# Tuning an antibody against a DUF4160 protein

The target is a DUF4160 domain-containing protein from Longimicrobium.

Target sequence: MPVVLREDGWKFVIYPNDHPPPHVHVRRAGGIRVKVLLPHSGESVRIVWFRDGPPLEAARAGLLVEKHADVLLAAWERIHGLP

Starting antibody Fv, numbered sequentially along each chain: VH: QVQLKQSGAELMKPGASVKISCKATGYTFTSYAMEWVKQRPGHGLEWIGEIEPHFGERNYNEKFKGKATLTADTSSNTAYMQLSSLTSEDSAVYYCARKPFYIYSGTLRAQIDFWGQGTSVTVSS VL: DIQLTQSPASLSASVGETVTITCRASGNIDGLLAWYQQKQGKSPQLLVYNANELRDGVPSRFSGSGSGTQYSLKINSLQPEDFGNYYCQHLSNGGTTFGGGTKLELK

In silico complex, binder last:
Amino acid sequence: MPVVLREDGWKFVIYPNDHPPPHVHVRRAGGIRVKVLLPHSGESVRIVWFRDGPPLEAARAGLLVEKHADVLLAAWERIHGLP
Amino acid sequence: QVQLKQSGAELMKPGASVKISCKATGYTFTSYAMEWVKQRPGHGLEWIGEIEPHFGERNYNEKFKGKATLTADTSSNTAYMQLSSLTSEDSAVYYCARKPFYIYSGTLRAQIDFWGQGTSVTVSS
Amino acid sequence: DIQLTQSPASLSASVGETVTITCRASGNIDGLLAWYQQKQGKSPQLLVYNANELRDGVPSRFSGSGSGTQYSLKINSLQPEDFGNYYCQHLSNGGTTFGGGTKLELK
């Protein structure tokens, strides 16, 4: 599982064979799975879907993606060669 | 302007299958989940399932697994629901509806904001 | 998963009365609850989201309240156009859950 960031038990995963638009899989062990579109400058964070956890945890995952958007976008670009 | 336009009414025989379409206009189709909801006359709203059209992820109400199949065609911005092995219990109005998921001021927004006009399916006895 | 129990299932009231419809969740939903109105022969329409926020264009006689597991929709001074069906809705684990509905009828 290609983890690109870890914070407080959260894992942020970008798969090499995922396709645009840029996104990240956010997970906690034994818990919620969230798929989040990576926001470009000025965009709101958008959750595509989530499973195996409450909406509050999905919102927290989204806020963490917003906090780390630049790092995660850079990781997406490094892995896929495009923005 | 967001619009969800559903295919027309269907009169079906028991045991047949039907495929209902829901064409989306006025927004980026692949950025929102599409919900499907059943309503029998005199009954409430019953969630069937959802499809995320970009990644093809599906989530079904357990009651409708094996009954409903959700698909989406991103080239035509159209979502589909197929109902199989029709019985009189499947006679209902079926809605497609859009559900955004986004964070605004720390709050997850996940309410259905736009509904299709509904498709009536009648299964003859 | 979260279940929503609406009460009452039906309610008769006169124009000018104030009514309250309730929605109880089987677990904490943190205010992620919406209310819909459905008039005869029409699609549902969103009235209230995030428990207490009115959608633009909804009359101020409608109000939502609640937290945790207990939520209410209040309609002050009922008008003839307010009769119909009302549903609460909550987001659950990547899906949607509806309450059983409340039919509001003219007495």
């Amino acid at each position: 599982m290609p983890v690109v960031l870890r914070e407080d038990g959260w894992k942020f995963v970008i798969y090499p064979n995922d396709h645009p638009p840029p996104h990240v899989h956010v997970r906690r062990a034994g818990g919620i799975r969230v798929k989040v579109l990576l926001p470009h400058s000025g965009e709101s964070v958008r959750i595509v879907w989530f499973r195996d956890g409450p909406p509050l945890e999905a919102a927290r995952a989204g806020l963490l993606v917003e906090k780390h958007a630049d790092v995660l976008l850079a990781a997406w670009e490094r892995i896929h060669g495009l923005p | 302007q967001v619009q969800l336009k559903q295919s027309g009414a269907e009169l079906m025989k028991p045991g047949a299958s039907v495929k209902i379409s829901c064409k989306a206009t006025g927004y980026t189709f692949t950025s929102y989940a599409m919900e499907w909801v059943k309503q029998r006359p005199g009954h409430g709203l019953e969630w069937i399932g959802e499809i995320e059209p970009h990644f093809g992820e599906r989530n079904y109400n357990e009651k409708f697994k094996g009954k409903a199949t959700l698909t989406a065609d991103t080239s035509s911005n159209t979502a589909y629901m197929q109902l199989s092995s029709l019985t009189s219990e499947d006679s209902a109005v079926y809605y497609c509806a859009r559900k955004p998921f986004y964070i605004y001021s720390g709050t997850l927004r996940a309410q259905i904001d736009f509904w299709g006009q509904g498709t009536s399916v009648t299964v003859s006895s | 998963d979260i279940q929503l129990t609406q009460s009452p299932a039906s309610l008769s009231a006169s124009v000018g009365e104030t009514v309250t419809i309730t929605c109880r969740a089987s677990g904490n939903i943190d205010g992620l609850l919406a209310w819909y109105q459905q008039k005869q022969g029409k699609s549902p329409q969103l009235l209230v989201y995030n428990a207490n926020e009115l959608r633009d264009g909804v009359p101020s006689r409608f109000s939502g309240s609640g937290s945790g597991t207990q939520y209410s929709l209040k309609i002050n001074s009922l008008q003839p156009e307010d009769f119909g069906n009302y549903y609460c809705q909550h987001l659950s684990n990547g899906g949607t859950t509806f309450g059983g509905g409340t039919k509001l009828e003219l007495k």

Every structure and binding outcome here is a computational prediction, not a measurement.

## Round 1

Together, heavy-chain Tyr32Phe, His54Gly and Phe101Met have a strongly favorable effect on predicted binding. Met101 keeps the backbone hydrogen bond to target Ile47 and the packing against Ile47 and Phe50, and adds Trp49, perhaps because a flexible side chain fits where a ring cannot. Phe32 still rests against target Arg46 but loses its hydrogen bond, while Gly54 gives up target Pro21. The credit cannot be divided, and all three changes carry forward as the reference, the best design so far.

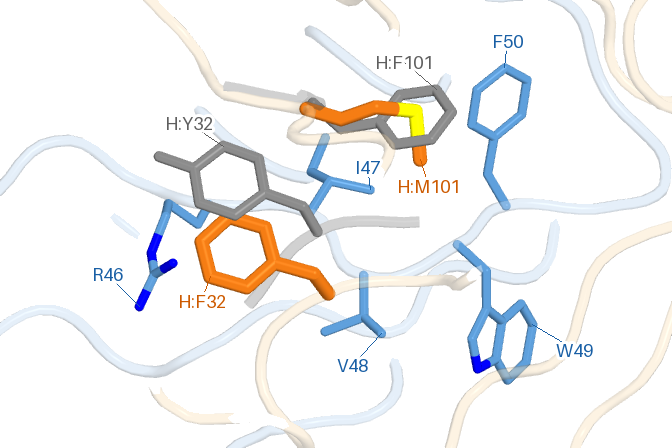
Heavy-chain Phe101Met and Tyr32Phe beside target Arg46 through Phe50, with old side chains gray, new ones orange and target residues blue. In every panel, a dashed line is a polar contact in that particular model; the description keeps to bonds found in a majority of the models.

## Round 2

Carrying heavy-chain Ile103Val and Thr107Lys, the modelled complex appears more stable than the reference. The smaller Val103 keeps the backbone hydrogen bond to target Val45 and the nonpolar contacts with Ile47, Ala59 and Leu63, though it no longer packs against Val45 or Gly62. Position 107 only grazes the target either way, and heavy-chain Glu50 loses its salt bridge to target Arg51. The contacts do not explain the gain, but both changes join the reference.

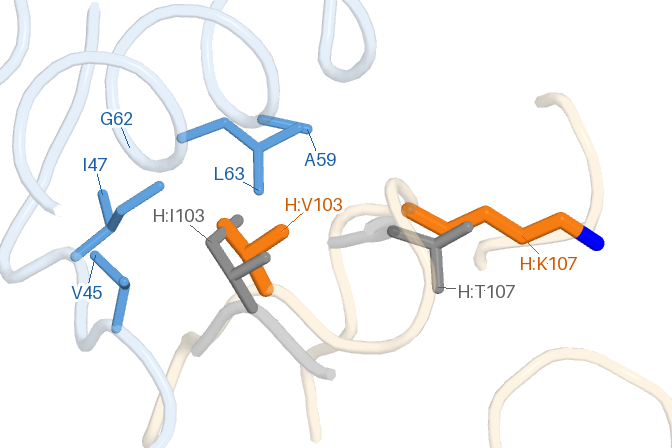
Heavy-chain Ile103Val and Thr107Lys near target Val45, Ile47, Ala59 and Leu63.

## Round 3

Placed in the reference, heavy-chain Met101Tyr and light-chain Ser92Gly shift predicted binding sharply for the worse. Tyr101 retains its backbone bond but trades target Trp49 for Val48, and Gly92 makes only glancing contacts. A rigid ring may suit this spot less well than methionine. Neither change is kept.

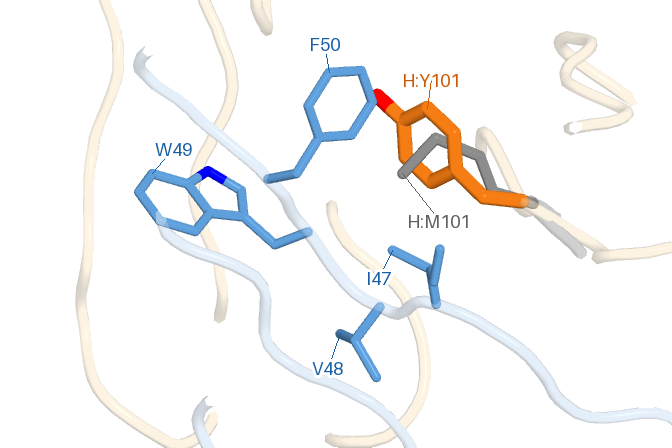
Heavy-chain Met101Tyr with target Ile47, Val48, Trp49 and Phe50.

## Round 4

The predicted effect of heavy-chain Tyr102Thr and Val103Asp is strongly detrimental. No reliable binding pose emerges, so only the old contacts offer clues. Tyr102 lies against target Arg46, and Val103 covers a nonpolar patch where burying a charge is probably costly. The reference stands.

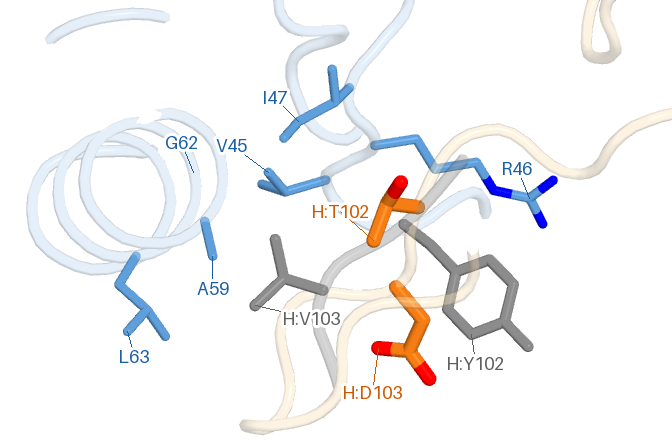
Heavy-chain Val103Asp and Tyr102Thr with target Val45, Arg46, Ile47, Ala59 and Leu63.

## Round 5

With heavy-chain Leu108Asp and light-chain Asn93His, the computed complex appears far less stable, and its arrangement is uncertain. In the reference, Leu108 sits against target Phe50 and Pro55, whereas Asn93 only skims the surface. Aspartate facing those nonpolar rings is the likelier problem. Both changes are dropped.

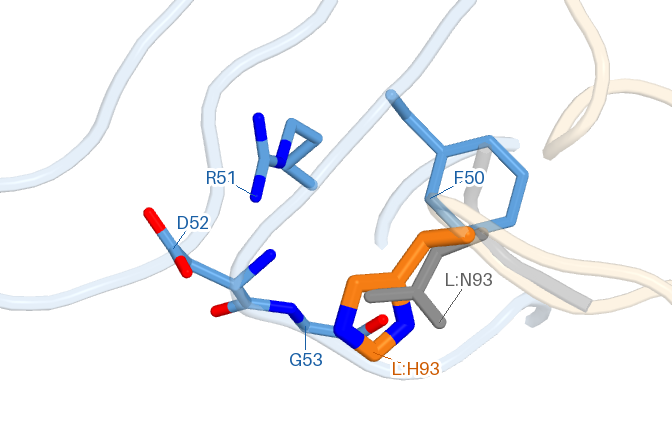
Light-chain Asn93His, overlaid on the reference pose, near target Phe50 through Gly53.

## Round 6

Adding heavy-chain Ala33Gly, Met101Asp and Tyr102Leu makes predicted binding much weaker. The antibody shifts: Asp101 leaves target Ile47, Trp49 and Phe50 for Arg46, while Leu102 moves onto Ile47 and Phe50. Position 33 stays marginal. Heavy-chain Glu52 gains a salt bridge to target Arg46, but the backbone bonds from positions 101 and 103 both disappear, plausibly a greater loss. The reference is unchanged.

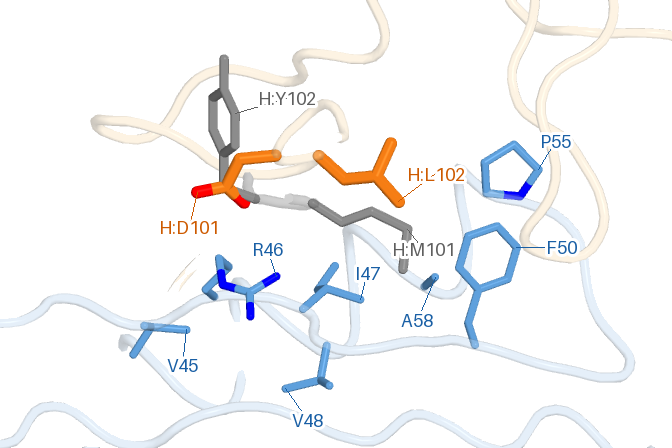
Heavy-chain Met101Asp and Tyr102Leu with target Val45, Arg46, Ile47 and Phe50.

## Round 7

The effect of heavy-chain Ser31Thr, Gly54Pro, Arg58Asp and Gly106Arg on modelled binding is roughly neutral. All four positions start with only faint contacts. Thr31 now meets target Pro21 and Leu37 and hydrogen-bonds to Arg46, and Arg106 reaches target Leu63, while Pro54 and Asp58 hardly engage. Extra contacts need not mean a better design, and none of the changes is kept.

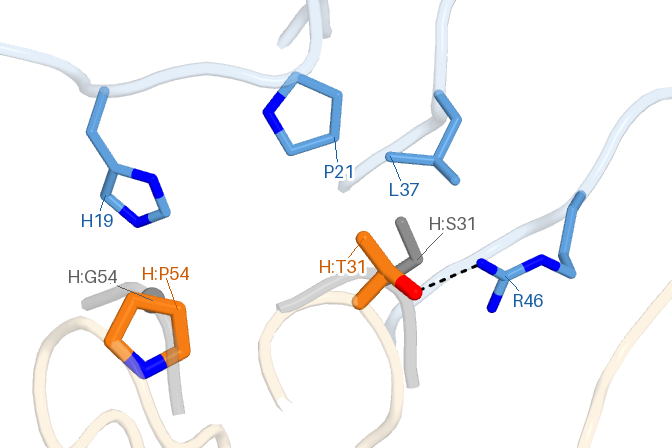
Heavy-chain Ser31Thr and Gly54Pro near target His19, Pro21, Leu37 and Arg46.

## Round 8

Carrying heavy-chain Phe32Ile, Met101Arg and Leu108Pro, the predicted complex appears far less stable than the reference. The antibody cannot be placed with confidence. Phe32 has little contact to lose, but arginine brings charge toward target Ile47, Trp49 and Phe50, and proline may distort the loop that meets Phe50 and Pro55. The set is discarded.

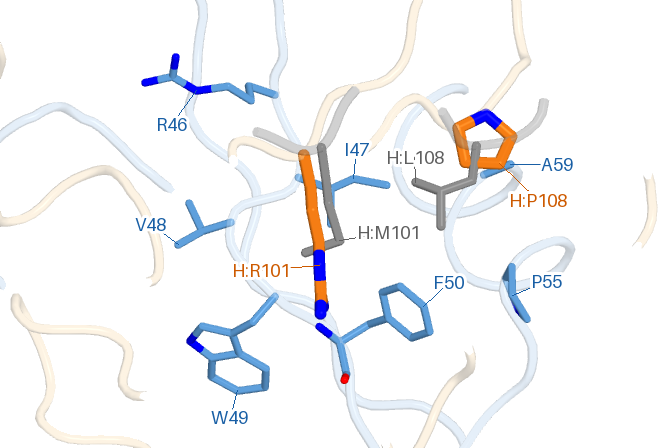
Heavy-chain Met101Arg and Leu108Pro with target Ile47, Trp49, Phe50 and Pro55.

## Round 9

Heavy-chain Thr30His and light-chain Leu32Met leave predicted binding about where it was. His30 turns a faint contact with target Pro20 into packing and a hydrogen bond to its backbone. Met32 covers target Pro55 as leucine does, suggesting either nonpolar side chain can serve. The reference stays.

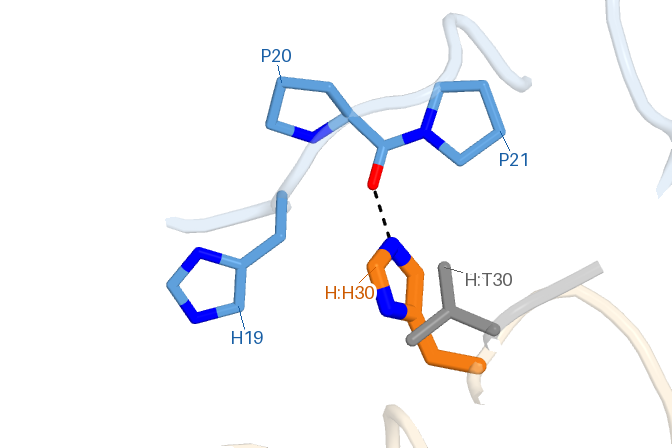
Heavy-chain Thr30His beside target His19, Pro20 and Pro21.

## Round 10

Heavy-chain Ala33Thr, Glu57Gln, Tyr102Phe and Leu108Gly have a strongly detrimental effect on computed binding. There is no dependable pose to inspect. Glycine removes the side chain that covers target Phe50 and Pro55, a plausible cause, though the milder swaps near target Val48, Trp49 and Arg46 may contribute. None carries forward.

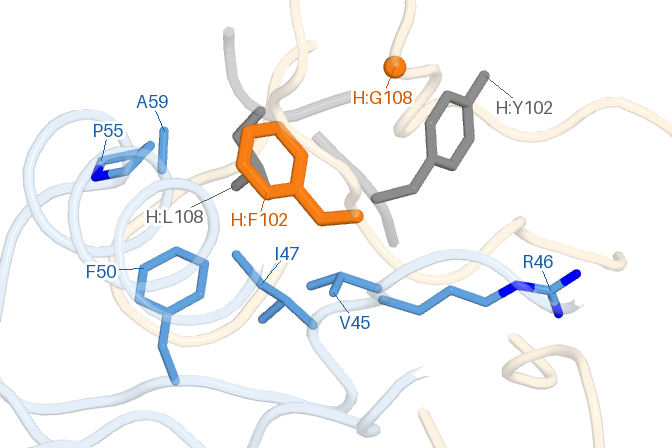
Heavy-chain Tyr102Phe and Leu108Gly with target Arg46, Ile47, Phe50 and Pro55.

## Round 11

With heavy-chain Glu52Arg, Asn59Tyr and Leu108Arg plus light-chain Ser92Tyr, the modelled complex appears far less stable. Its geometry is unresolved, but the old contacts suggest two problems. Glu52 forms a salt bridge with target Lys35, which arginine would repel, and Arg108 puts charge at a nonpolar site. The other two positions have little contact to lose. The reference holds.

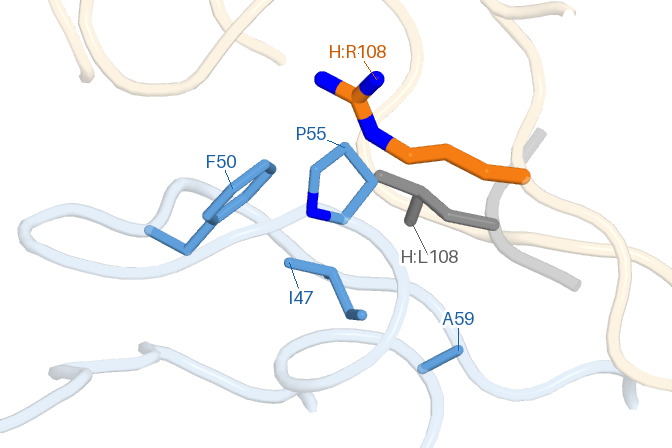
Heavy-chain Leu108Arg, overlaid on the reference pose, near target Ile47, Phe50, Pro55 and Ala59.

## Round 12

Placed in the reference, heavy-chain Thr30Lys, Gly54Gln, Met101Trp and Leu108Ile greatly weaken predicted binding. The pose moves. Trp101 keeps its backbone bond but loses target Trp49 and reaches Pro55 and Ala58, while Ile108 leaves target Phe50 and Pro55 for Ala59. Gln54 picks up target Pro21, Lys30 stays peripheral, and light-chain Leu32 loses target Pro55. The bulky tryptophan may be displacing its neighbors. All four changes are dropped.

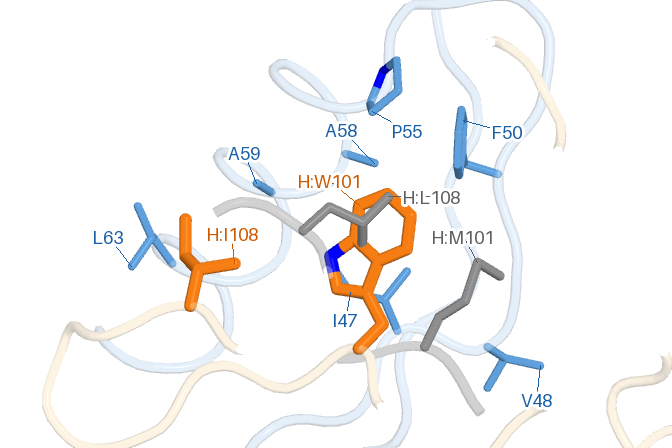
Heavy-chain Met101Trp and Leu108Ile with target Ile47, Phe50, Pro55, Ala58 and Ala59.

## Round 13

The effect of heavy-chain Phe55Ala and Met101Val on predicted binding is detrimental. Ala55 loses the ring's contacts with target Asp18, His23 and His25. Val101 holds on to target Ile47, backbone bond included, but falls short of Trp49 and Phe50. Either truncation could account for the decline, and neither is kept.

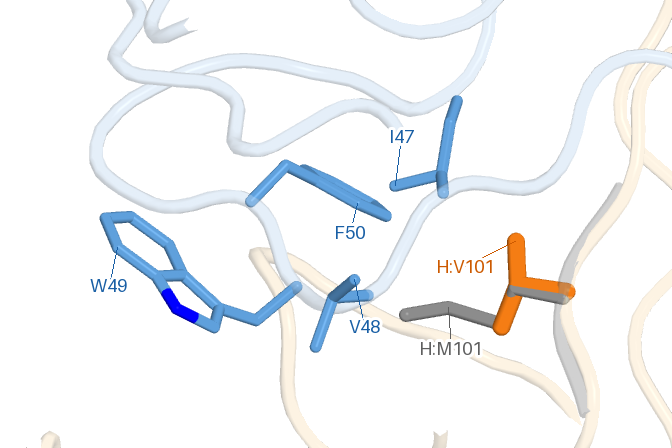
Heavy-chain Met101Val beside target Ile47 through Phe50.

## Round 14

Carrying heavy-chain Ser31Gly and Tyr102Phe, the computed complex appears about as stable as the reference. Gly31 hydrogen-bonds to target Arg46 through its backbone. Phe102 leans on that arginine as tyrosine does, so the hydroxyl seems dispensable, and its removal is unlikely to explain round 10. The reference is retained.

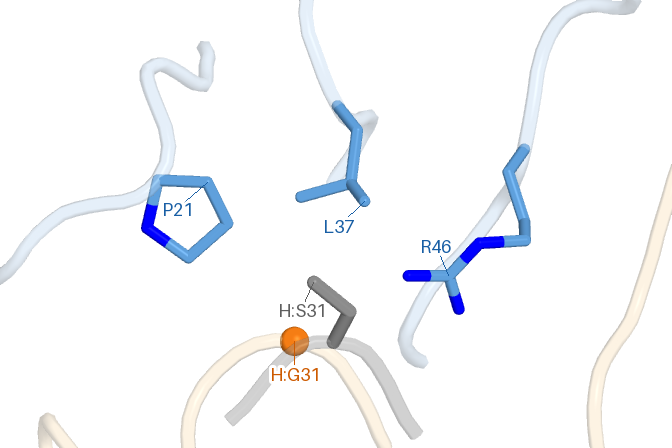
Heavy-chain Ser31Gly near target Pro21, Leu37 and Arg46.

## Round 15

Heavy-chain Thr30Gly and Ala33Leu, with light-chain Ser92Tyr and Asn93Ser, shift predicted binding favorably. Where alanine only brushes target Val48, Leu33 reaches target Trp49. Tyr92 lays a ring against target Pro55, where serine has no steady contact. Gly30 and Ser93 give up faint contacts, and heavy-chain Glu50 regains its salt bridge to target Arg51. Added nonpolar packing may explain the gain, though no change is isolated, and Ser92Tyr does not rescue round 11. All four are kept.

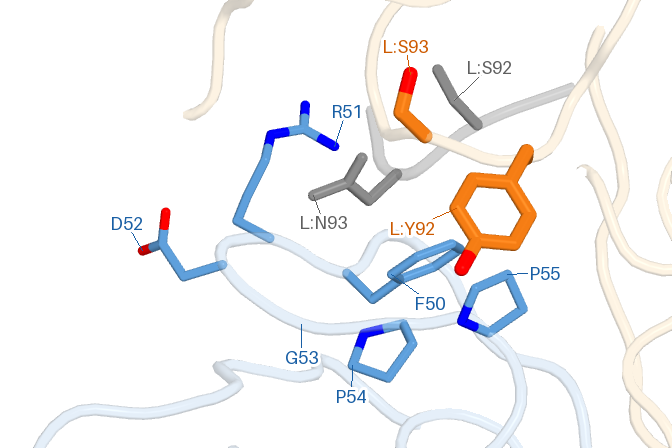
Light-chain Asn93Ser and Ser92Tyr beside target Phe50 through Pro55.

## The resulting design

The overall best design combines rounds 1, 2 and 15 and is predicted to bind far better than the start.

Final sequence: VH: QVQLKQSGAELMKPGASVKISCKATGYTFGSFLMEWVKQRPGHGLEWIGEIEPGFGERNYNEKFKGKATLTADTSSNTAYMQLSSLTSEDSAVYYCARKPMYVYSGKLRAQIDFWGQGTSVTVSS VL: DIQLTQSPASLSASVGETVTITCRASGNIDGLLAWYQQKQGKSPQLLVYNANELRDGVPSRFSGSGSGTQYSLKINSLQPEDFGNYYCQHLYSGGTTFGGGTKLELK

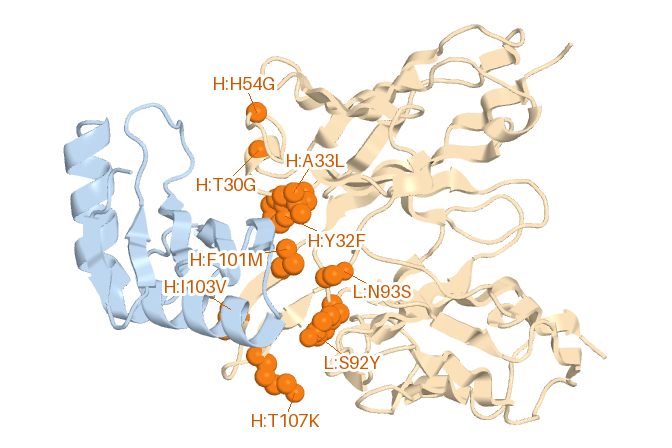
The final complex, with the target pale blue, the antibody pale orange and side chains that differ from the start as orange spheres.

## What this target wants

The predictions favor a heavy-chain CDR3 loop that pairs its backbone at positions 101 and 103 with target Ile47 and Val45 and presents medium-sized nonpolar side chains. Met101 spans target Ile47, Trp49 and Phe50; Val103 covers target Ile47, Ala59 and Leu63; and Leu108 meets target Ile47, Phe50 and Pro55.

Around this core, the favored design places heavy-chain Leu33 against target Trp49, heavy-chain Phe55 against target His19 and His23, and light-chain Leu32 and Tyr92 against target Pro55. Acidic side chains meet the basic ones: heavy-chain Glu52 pairs with target Lys35, and heavy-chain Glu50 and Glu57 with target Arg51.

Because every round combines changes, single-position preferences remain inferences. Still, the predictions argue against charge at heavy-chain 101, 103 or 108, a bulky ring or short side chain at 101, and replacing Leu108. They favor preserving that nonpolar core over collecting extra hydrogen bonds at its edge.